# Mutating a nanobody against ribonuclease P protein component

The target is ribonuclease P protein component: MSWVKGTSLWIRHGRERQGTVIVVRRKLGNAVNRNRLKRRLRSLCLKNKKDIPKSLVIFCQLTATQTAFSELEQELKALLSKLAL

The starting nanobody, numbered sequentially along the chain: EVQLVESGGGVVQPGRSLRLSCAASGFTVIFGASHWVRQAPGKGLEWIGNIDKGGITNYNPSLKSLVTISRDDSTNTLYLQMNSLRAEDTAIYYCAREEILEGFYEVDYWGKGTLVTVSS

Co-folded model of the target and the binder:
Amino acid sequence: MSWVKGTSLWIRHGRERQGTVIVVRRKLGNAVNRNRLKRRLRSLCLKNKKDIPKSLVIFCQLTATQTAFSELEQELKALLSKLAL
Amino acid sequence: EVQLVESGGGVVQPGRSLRLSCAASGFTVIFGASHWVRQAPGKGLEWIGNIDKGGITNYNPSLKSLVTISRDDSTNTLYLQMNSLRAEDTAIYYCAREEILEGFYEVDYWGKGTLVTVSS
């Protein structure tokens, strides 16, 4: 299982179940910042639903809470394009 | 406040078995899925497996014969049994809580991890 890596996000296909898993470790920030990041990623996944595979894992890097929404979207789209190949 | 505290790590010789514990507080383990994940030096996260709210376990196929996940509902504790340990099993082992929110699975409550070193 190989990660497709960006600056703020690493993604891979999920394993045995359908759906999207968003992984945010406590070291990324306080609860407010982590909740904002999760909310933003849920929004981006819904906005880009056609590009989301049946099973996806998104692993957030330390920089993710500091990254602008538009940059996260650009990164996610690029990573999803690579994952589909 | 949600907390997960792993314990049971240490230095062990190859071929031995080890049981790790994860004491959970601030939530009840039977109400959701909990995961075991490890990270070897210089490598990414490797999912070991989970136990869901119904008690069904799921494992990484490459590790399935070597590990068993269980829980003790009365003590709110999760366990990871590992057998026939090898040097490549050296890693920091984490337990993590999963929530479902708005149709997404979210894993954002993690323990600090417990280090297992397999060395002769």
């Amino acid at each position: 299982m190989s990660w497709v890596k960006g600056t703020s996000l690493w993604i891979r296909h999920g394993r045995e179940r359908q759906g999207t898993v968003i992984v945010v470790r406590r070291k990324l920030g306080n609860a407010v910042n982590r909740n904002r990041l999760k909310r933003r990623l849920r929004s981006l996944c819904l906005k880009n639903k056609k590009d989301i595979p049946k099973s996806l894992v998104i692993f957030c890097q330390l920089t993710a809470t500091q990254t602008a929404f538009s940059e996260l979207e650009q990164e996610l789209k690029a990573l999803l394009s690579k994952l589909a190949l | 406040e949600v907390q997960l505290v792993e314990s049971g790590g240490g230095v062990v010789q190859p071929g031995r078995s080890l049981r790790l514990s994860c004491a959970a507080s601030g939530f009840t383990v039977i109400f959701g899925a909990s995961h075991w994940v490890r990270q070897a030096p210089g490598k990414g996260l490797e999912w070991i497996g989970n136990i869901d709210k119904g008690g069904i376990t799921n494992y990484n196929p490459s590790l399935k014969s070597l590990v068993t996940i269980s829980r003790d509902d009365s003590t709110n504790t999760l366990y990871l049994q590992m057998n026939s340990l090898r040097a490549e099993d050296t890693a920091i082992y984490y337990c993590a809580r999963e929530e479902i929110l708005e149709g997404f699975y979210e894993v954002d409550y993690w323990g600090k991890g417990t280090l297992v070193t397999v060395s002769s």

All structures and binding outcomes here are computed predictions, not measurements.

## H35E

H35E, in the nanobody's CDR1, comes out far behind the starting design in the prediction. His35 only grazes the target's Arg17, and the glutamate mutant cannot be placed reliably on the target. An acid near an arginine looks attractive, so this contact does not explain the loss.

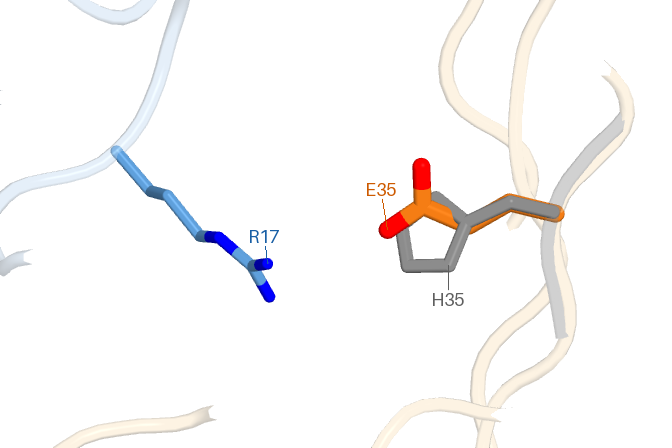
H35E laid onto the earlier pose near Arg17, with the old side chain gray, the new one orange and target residues blue. The close-ups each come from a single predicted structure, whose polar contacts are dashed; the text goes by what most predictions agree on, which may be fewer bonds.

## L101V

L101V, in CDR3, is predicted to strengthen binding, and this mutant becomes the incumbent. Leucine and valine both rest against Arg42 on a target helix. The shorter, beta-branched valine may fit more easily or steady the loop, though the unchanged contact does not establish why.

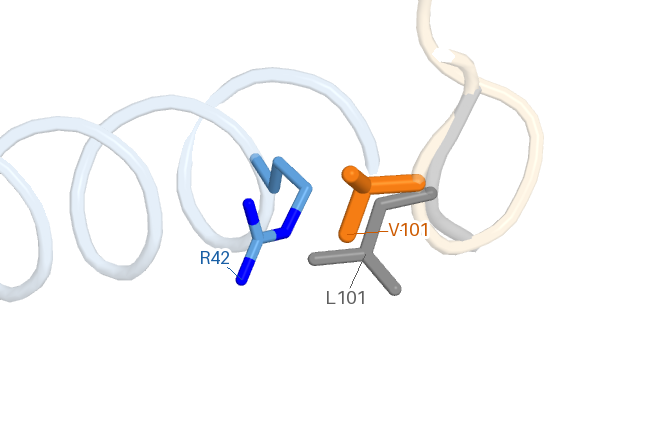
L101V beside the target's Arg42.

## F104Y

Computed binding goes down with F104Y in CDR3. The incumbent's Phe104 nestles between the target's strand residues Thr20 and Ile22 and helix residues Arg42, Cys45 and Leu46. Tyrosine keeps most of this, but trades packing against Leu46 for a hydrogen bond to its backbone. That bond probably does not repay the cost of burying a hydroxyl.

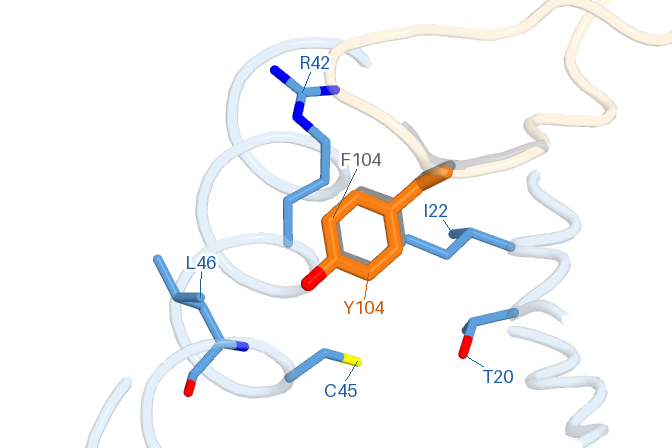
F104Y among the target's Thr20, Ile22, Arg42, Cys45 and Leu46.

## F104I

The F104I mutant is a poorer predicted binder than the incumbent. Isoleucine still meets the target's Thr20, Ile22 and Arg42 but no longer reaches Cys45 or Leu46, and the binder's Glu102 stops packing against Arg42. Hydrophobicity alone seems insufficient without the ring's reach and shape.

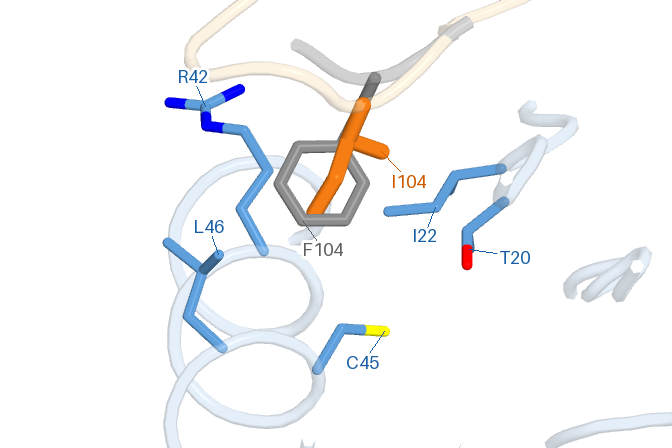
F104I with the target's Thr20, Ile22, Arg42, Cys45 and Leu46.

## Y105L

Y105L, in CDR3, is predicted to weaken binding. Leucine preserves the main-chain hydrogen bonds to the target's Thr20 and Ile22 and the contact with Val21. It loses tyrosine's packing against Arg17, however, and the salt bridge from the binder's Glu98 to that arginine also disappears. The ring may hold Arg17 in position for the acid.

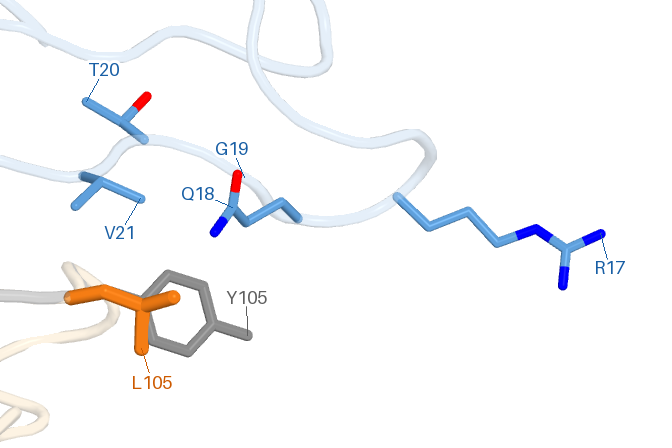
Y105L alongside target residues Arg17 through Val21.

## I30N and N58S

Together, I30N in CDR1 and N58S in CDR2 come out ahead in the prediction, and both carry forward. Position 30 has no consistent target contact before or after. Asn58 lies against the target's Glu16, which the smaller serine only brushes. These contacts offer no clear explanation, and neither mutation can be credited alone.

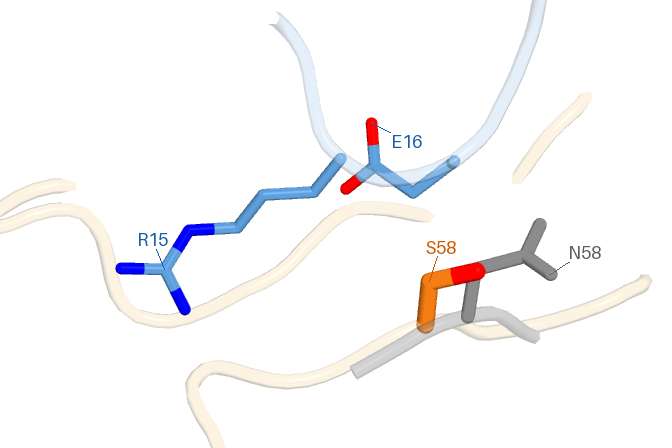
N58S near the target's Arg15 and Glu16.

## V29S

Computed binding goes up with V29S, which joins the incumbent. Neither valine nor serine at this CDR1 position stays in contact with the target, but the binder's Asp108 gains a salt bridge to the target's Arg26. The benefit may therefore be indirect, perhaps through a small shift in how the loops sit.

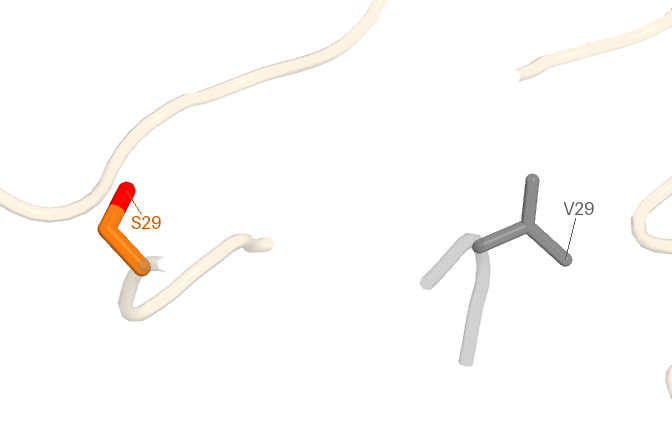
V29S with the old binder laid onto the new pose and no target residue close enough to draw.

## F104W

F104W is predicted to be strongly deleterious. In the incumbent, Phe104 fits against the target's Thr20, Arg42, Cys45 and Leu46, whereas the tryptophan mutant has no dependable docking arrangement. The larger indole is probably too bulky for the space between strand and helix.

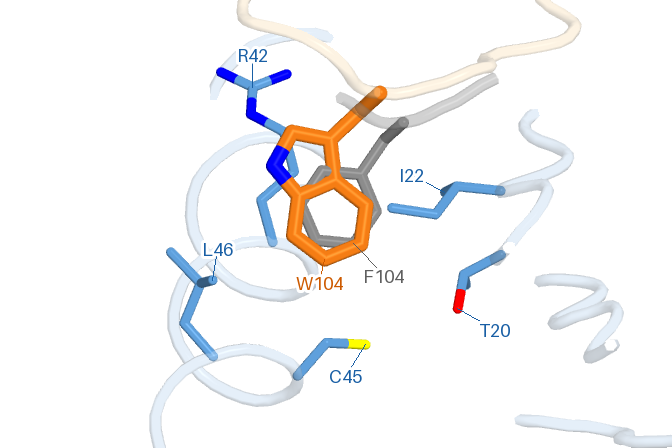
F104W beside the target's Thr20, Ile22, Arg42, Cys45 and Leu46.

## D52N

D52N, in CDR2, is predicted to be roughly neutral, so the incumbent keeps Asp52. Neither side chain has a lasting target contact, which suggests that this charge matters little. The binder's Trp110 loses its packing against the target's Val23 without an evident cost.

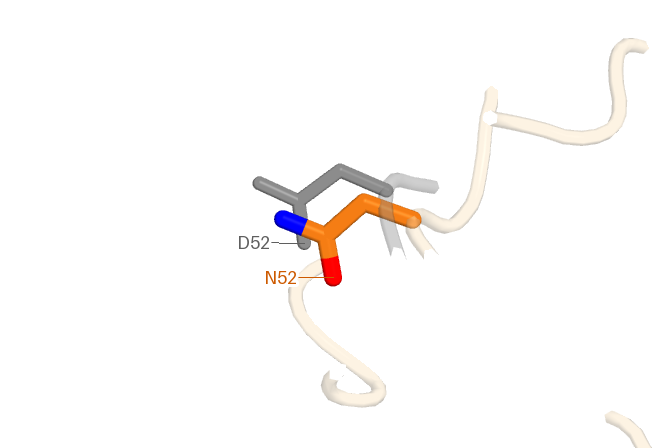
D52N, with no target residue near enough to show.

## F104D

With F104D, computed binding goes down sharply. The model no longer settles on a trustworthy complex. Aspartate removes the ring that lay against the target's Thr20, Arg42, Cys45 and Leu46, and its charge is likely costly to bury there, even with an arginine nearby.

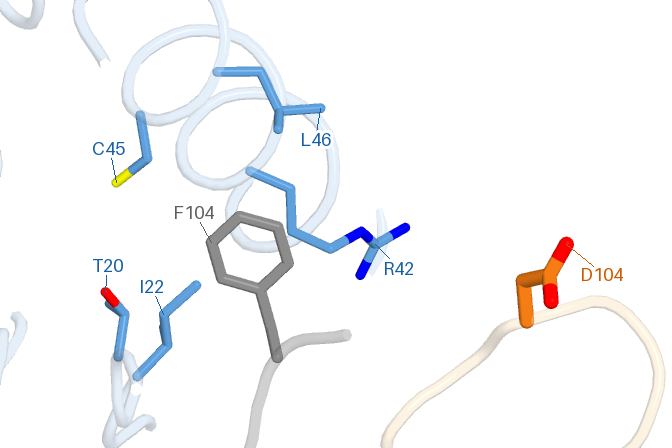
F104D laid onto the earlier pose, with the target's Thr20, Ile22, Arg42, Cys45 and Leu46.

## Y105N

Y105N comes out behind the incumbent in the prediction. Asparagine retains the strand pairing and the contact with the target's Val21, and adds hydrogen bonds to the backbone of Gln18 and Thr20. The binder's Phe104 also picks up the target's Ile22.

Against that, the target's Arg17 loses both the ring and its salt bridge to the binder's Glu98, while Glu102 no longer packs against the target's Arg42. The extra hydrogen bonds apparently cannot replace what tyrosine provides.

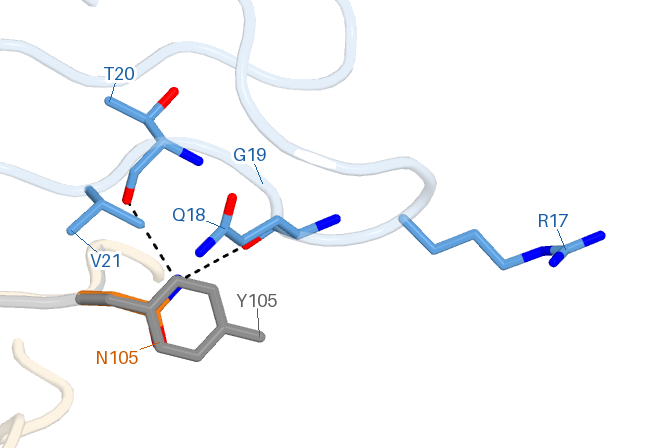
Y105N alongside target residues Arg17 through Val21.

## E98D and F104W

Combining E98D and F104W in CDR3 gives a much poorer predicted binder, which docks differently. The acid at 98 switches its salt bridge from the target's Arg17 to Lys38. Residue 104 leaves its pocket and makes a main-chain hydrogen bond with the target's Arg26. F104W is already very damaging alone, so the effect of E98D is unclear.

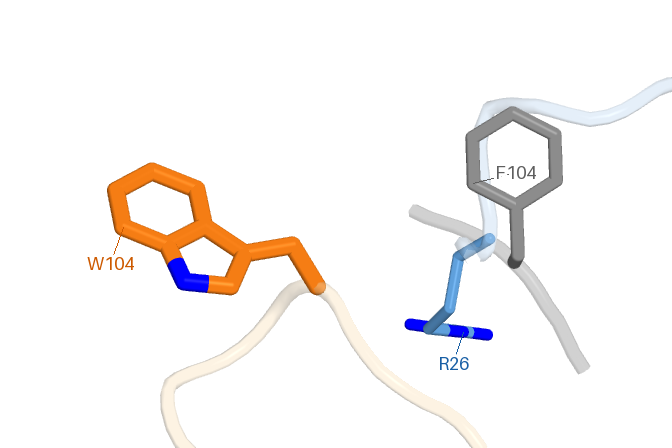
F104W near the target's Arg26, with the old binder laid onto the new pose.

## F104Y and V107L

The CDR3 pair F104Y and V107L is predicted to weaken binding greatly, and no reliable complex emerges. The incumbent's Val107 pairs its backbone with the target's Ile22 and Val24 while leaning on Val23. Tyrosine alone cost less on an earlier incumbent, so leucine may add to the damage by disturbing this pairing, but V107L is not tested separately.

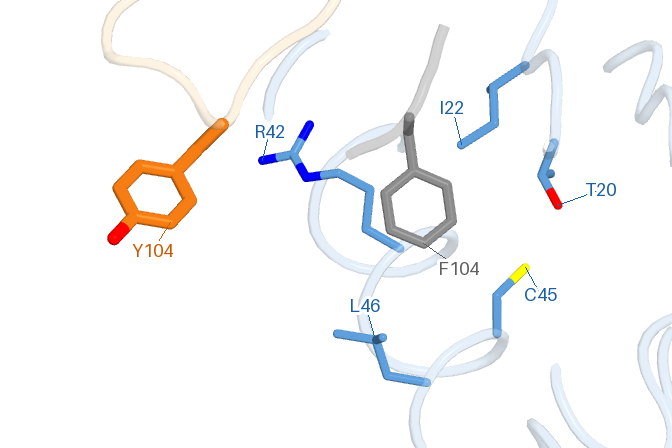
F104Y laid onto the earlier pose, with the target's Thr20, Ile22, Arg42, Cys45 and Leu46.

## D108Y and Y109L

D108Y with Y109L, at the end of CDR3, comes out far behind in the prediction, leaving the binder's placement uncertain. In the incumbent, Asp108 forms salt bridges with the target's Arg26, Arg34 and Lys38, contacts Val24 and makes a backbone hydrogen bond with Arg26. Tyr109 merely skims Arg26. Removing the acid from this basic cluster is the likelier cause, although the pair cannot isolate it.

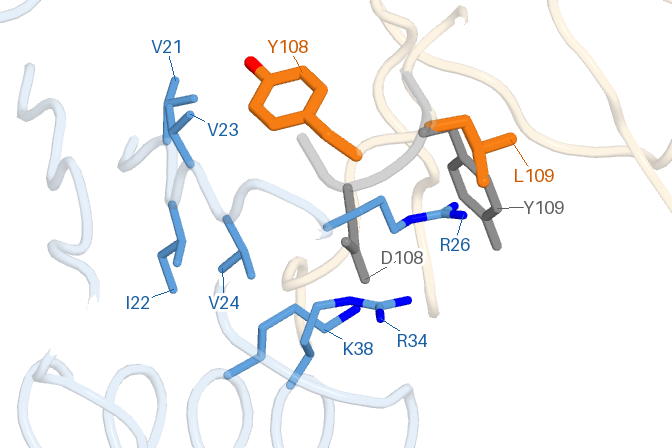
D108Y and Y109L laid onto the earlier pose, with target residues including Val24, Arg26, Arg34 and Lys38.

## S58D

S58D is predicted to be beneficial and is carried forward. In the incumbent, Ser58 of CDR2 hydrogen-bonds to the target's Glu16. Aspartate instead lies against neighboring Arg15 and forms a salt bridge with it. A charge pair backed by packing plausibly holds this target loop better than the hydroxyl does.

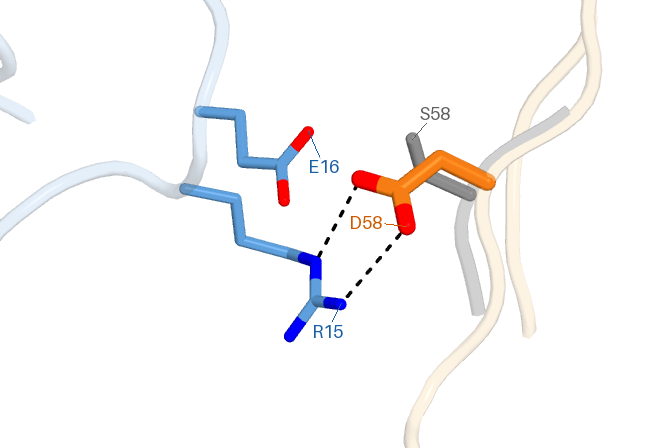
S58D beside the target's Arg15 and Glu16.

## V101Y and Y105Q

Computed binding drops steeply when V101Y and Y105Q are combined. Tyr101 still contacts the target's Arg42. Gln105 keeps the strand pairing and the target's Val21 and bonds to the Gln18 backbone, but gives up Arg17.

The binder's Glu98 again loses its salt bridge, and Glu102 and Asp108 lose packing against the target's Arg42 and Val24, respectively, although Phe104 gains the target's Ile22. This resembles the other mutants lacking the ring at 105, but either mutation could contribute.

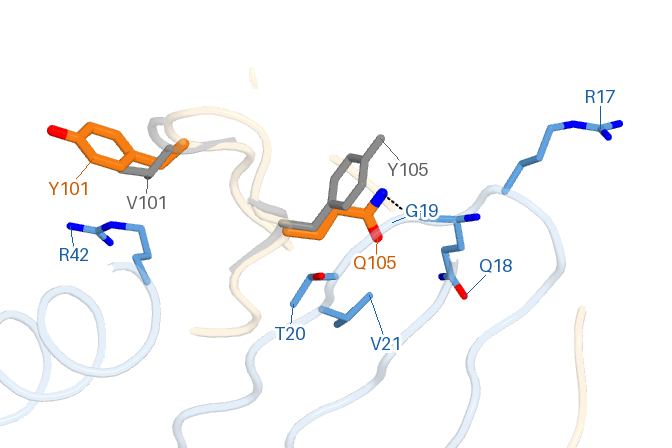
V101Y and Y105Q with the target's Arg17 through Val21 and Arg42.

## Y105W

The Y105W mutant is a far poorer predicted binder, with no convincing bound arrangement. Tyr105 fits against the target's Arg17 and Val21 while its backbone pairs with Thr20 and Ile22. Tryptophan may be too large to do both, so being aromatic is apparently not enough.

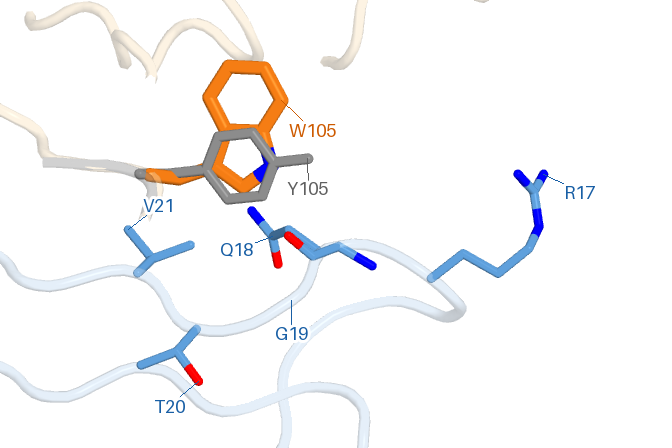
Y105W laid onto the earlier pose beside target residues Arg17 through Val21.

## F104M

F104M is predicted to weaken binding substantially. Methionine reaches the target's Arg42, Cys45 and Leu46 on the helix but loses Thr20 on the strand, roughly the reverse of isoleucine. A flexible chain seems unable to fill both sides of the pocket as the flat phenyl ring does.

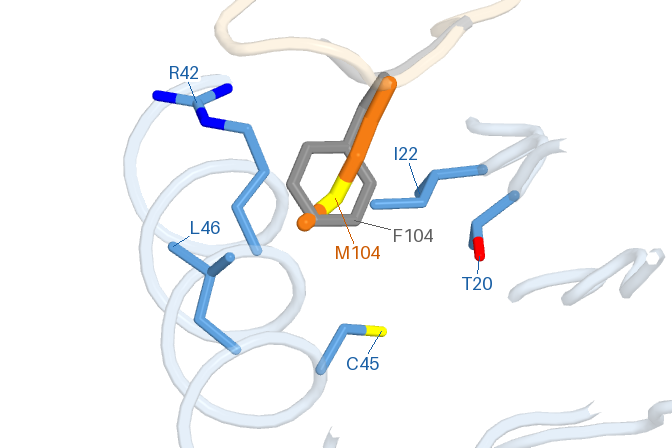
F104M among the target's Thr20, Ile22, Arg42, Cys45 and Leu46.

## The final design and what the target favors

The best design carries V29S, I30N, N58D (by way of serine) and L101V, and comes out far ahead of the start in the prediction, with a confidently modeled interface.

Its sequence is: EVQLVESGGGVVQPGRSLRLSCAASGFTSNFGASHWVRQAPGKGLEWIGNIDKGGITDYNPSLKSLVTISRDDSTNTLYLQMNSLRAEDTAIYYCAREEIVEGFYEVDYWGKGTLVTVSS

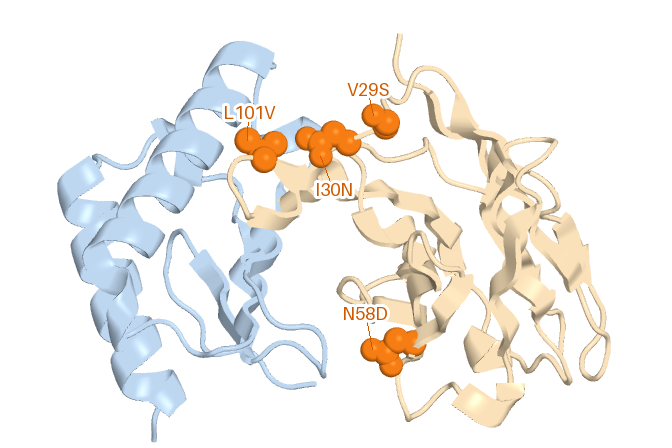
The final complex, with the target pale blue, the binder pale orange and side chains that differ from the start as orange spheres.

The predictions favor a CDR3 that pairs with the target's Thr20 to Val24 strand through the backbones of Tyr105 and Val107. Binder position 104 prefers phenylalanine between strand and helix, since every smaller, larger, more polar or more flexible replacement tried falls behind. Position 105 prefers tyrosine, whose ring appears to support the target's Arg17.

Around that core, the modeled interface matches binder acids to target bases: Asp58 to Arg15, Glu98 to Arg17, Glu102 to Arg42, Glu106 to Lys38 and Arg42, and Asp108 to Arg26, Arg34 and Lys38. Framework residues Leu45, Trp47 and Trp110 add packing, though no mutant tests them. Valine is favored over leucine at 101, and serine over valine at 29.

For predicted binding, avoid resizing the rings at 104 and 105, and be wary of changing Val107 or Asp108, whose replacements fare badly in double mutants. Avoid adding acids indiscriminately, too: aspartate is favored at 58, where it finds a partner, while glutamate at 35 is strongly disfavored.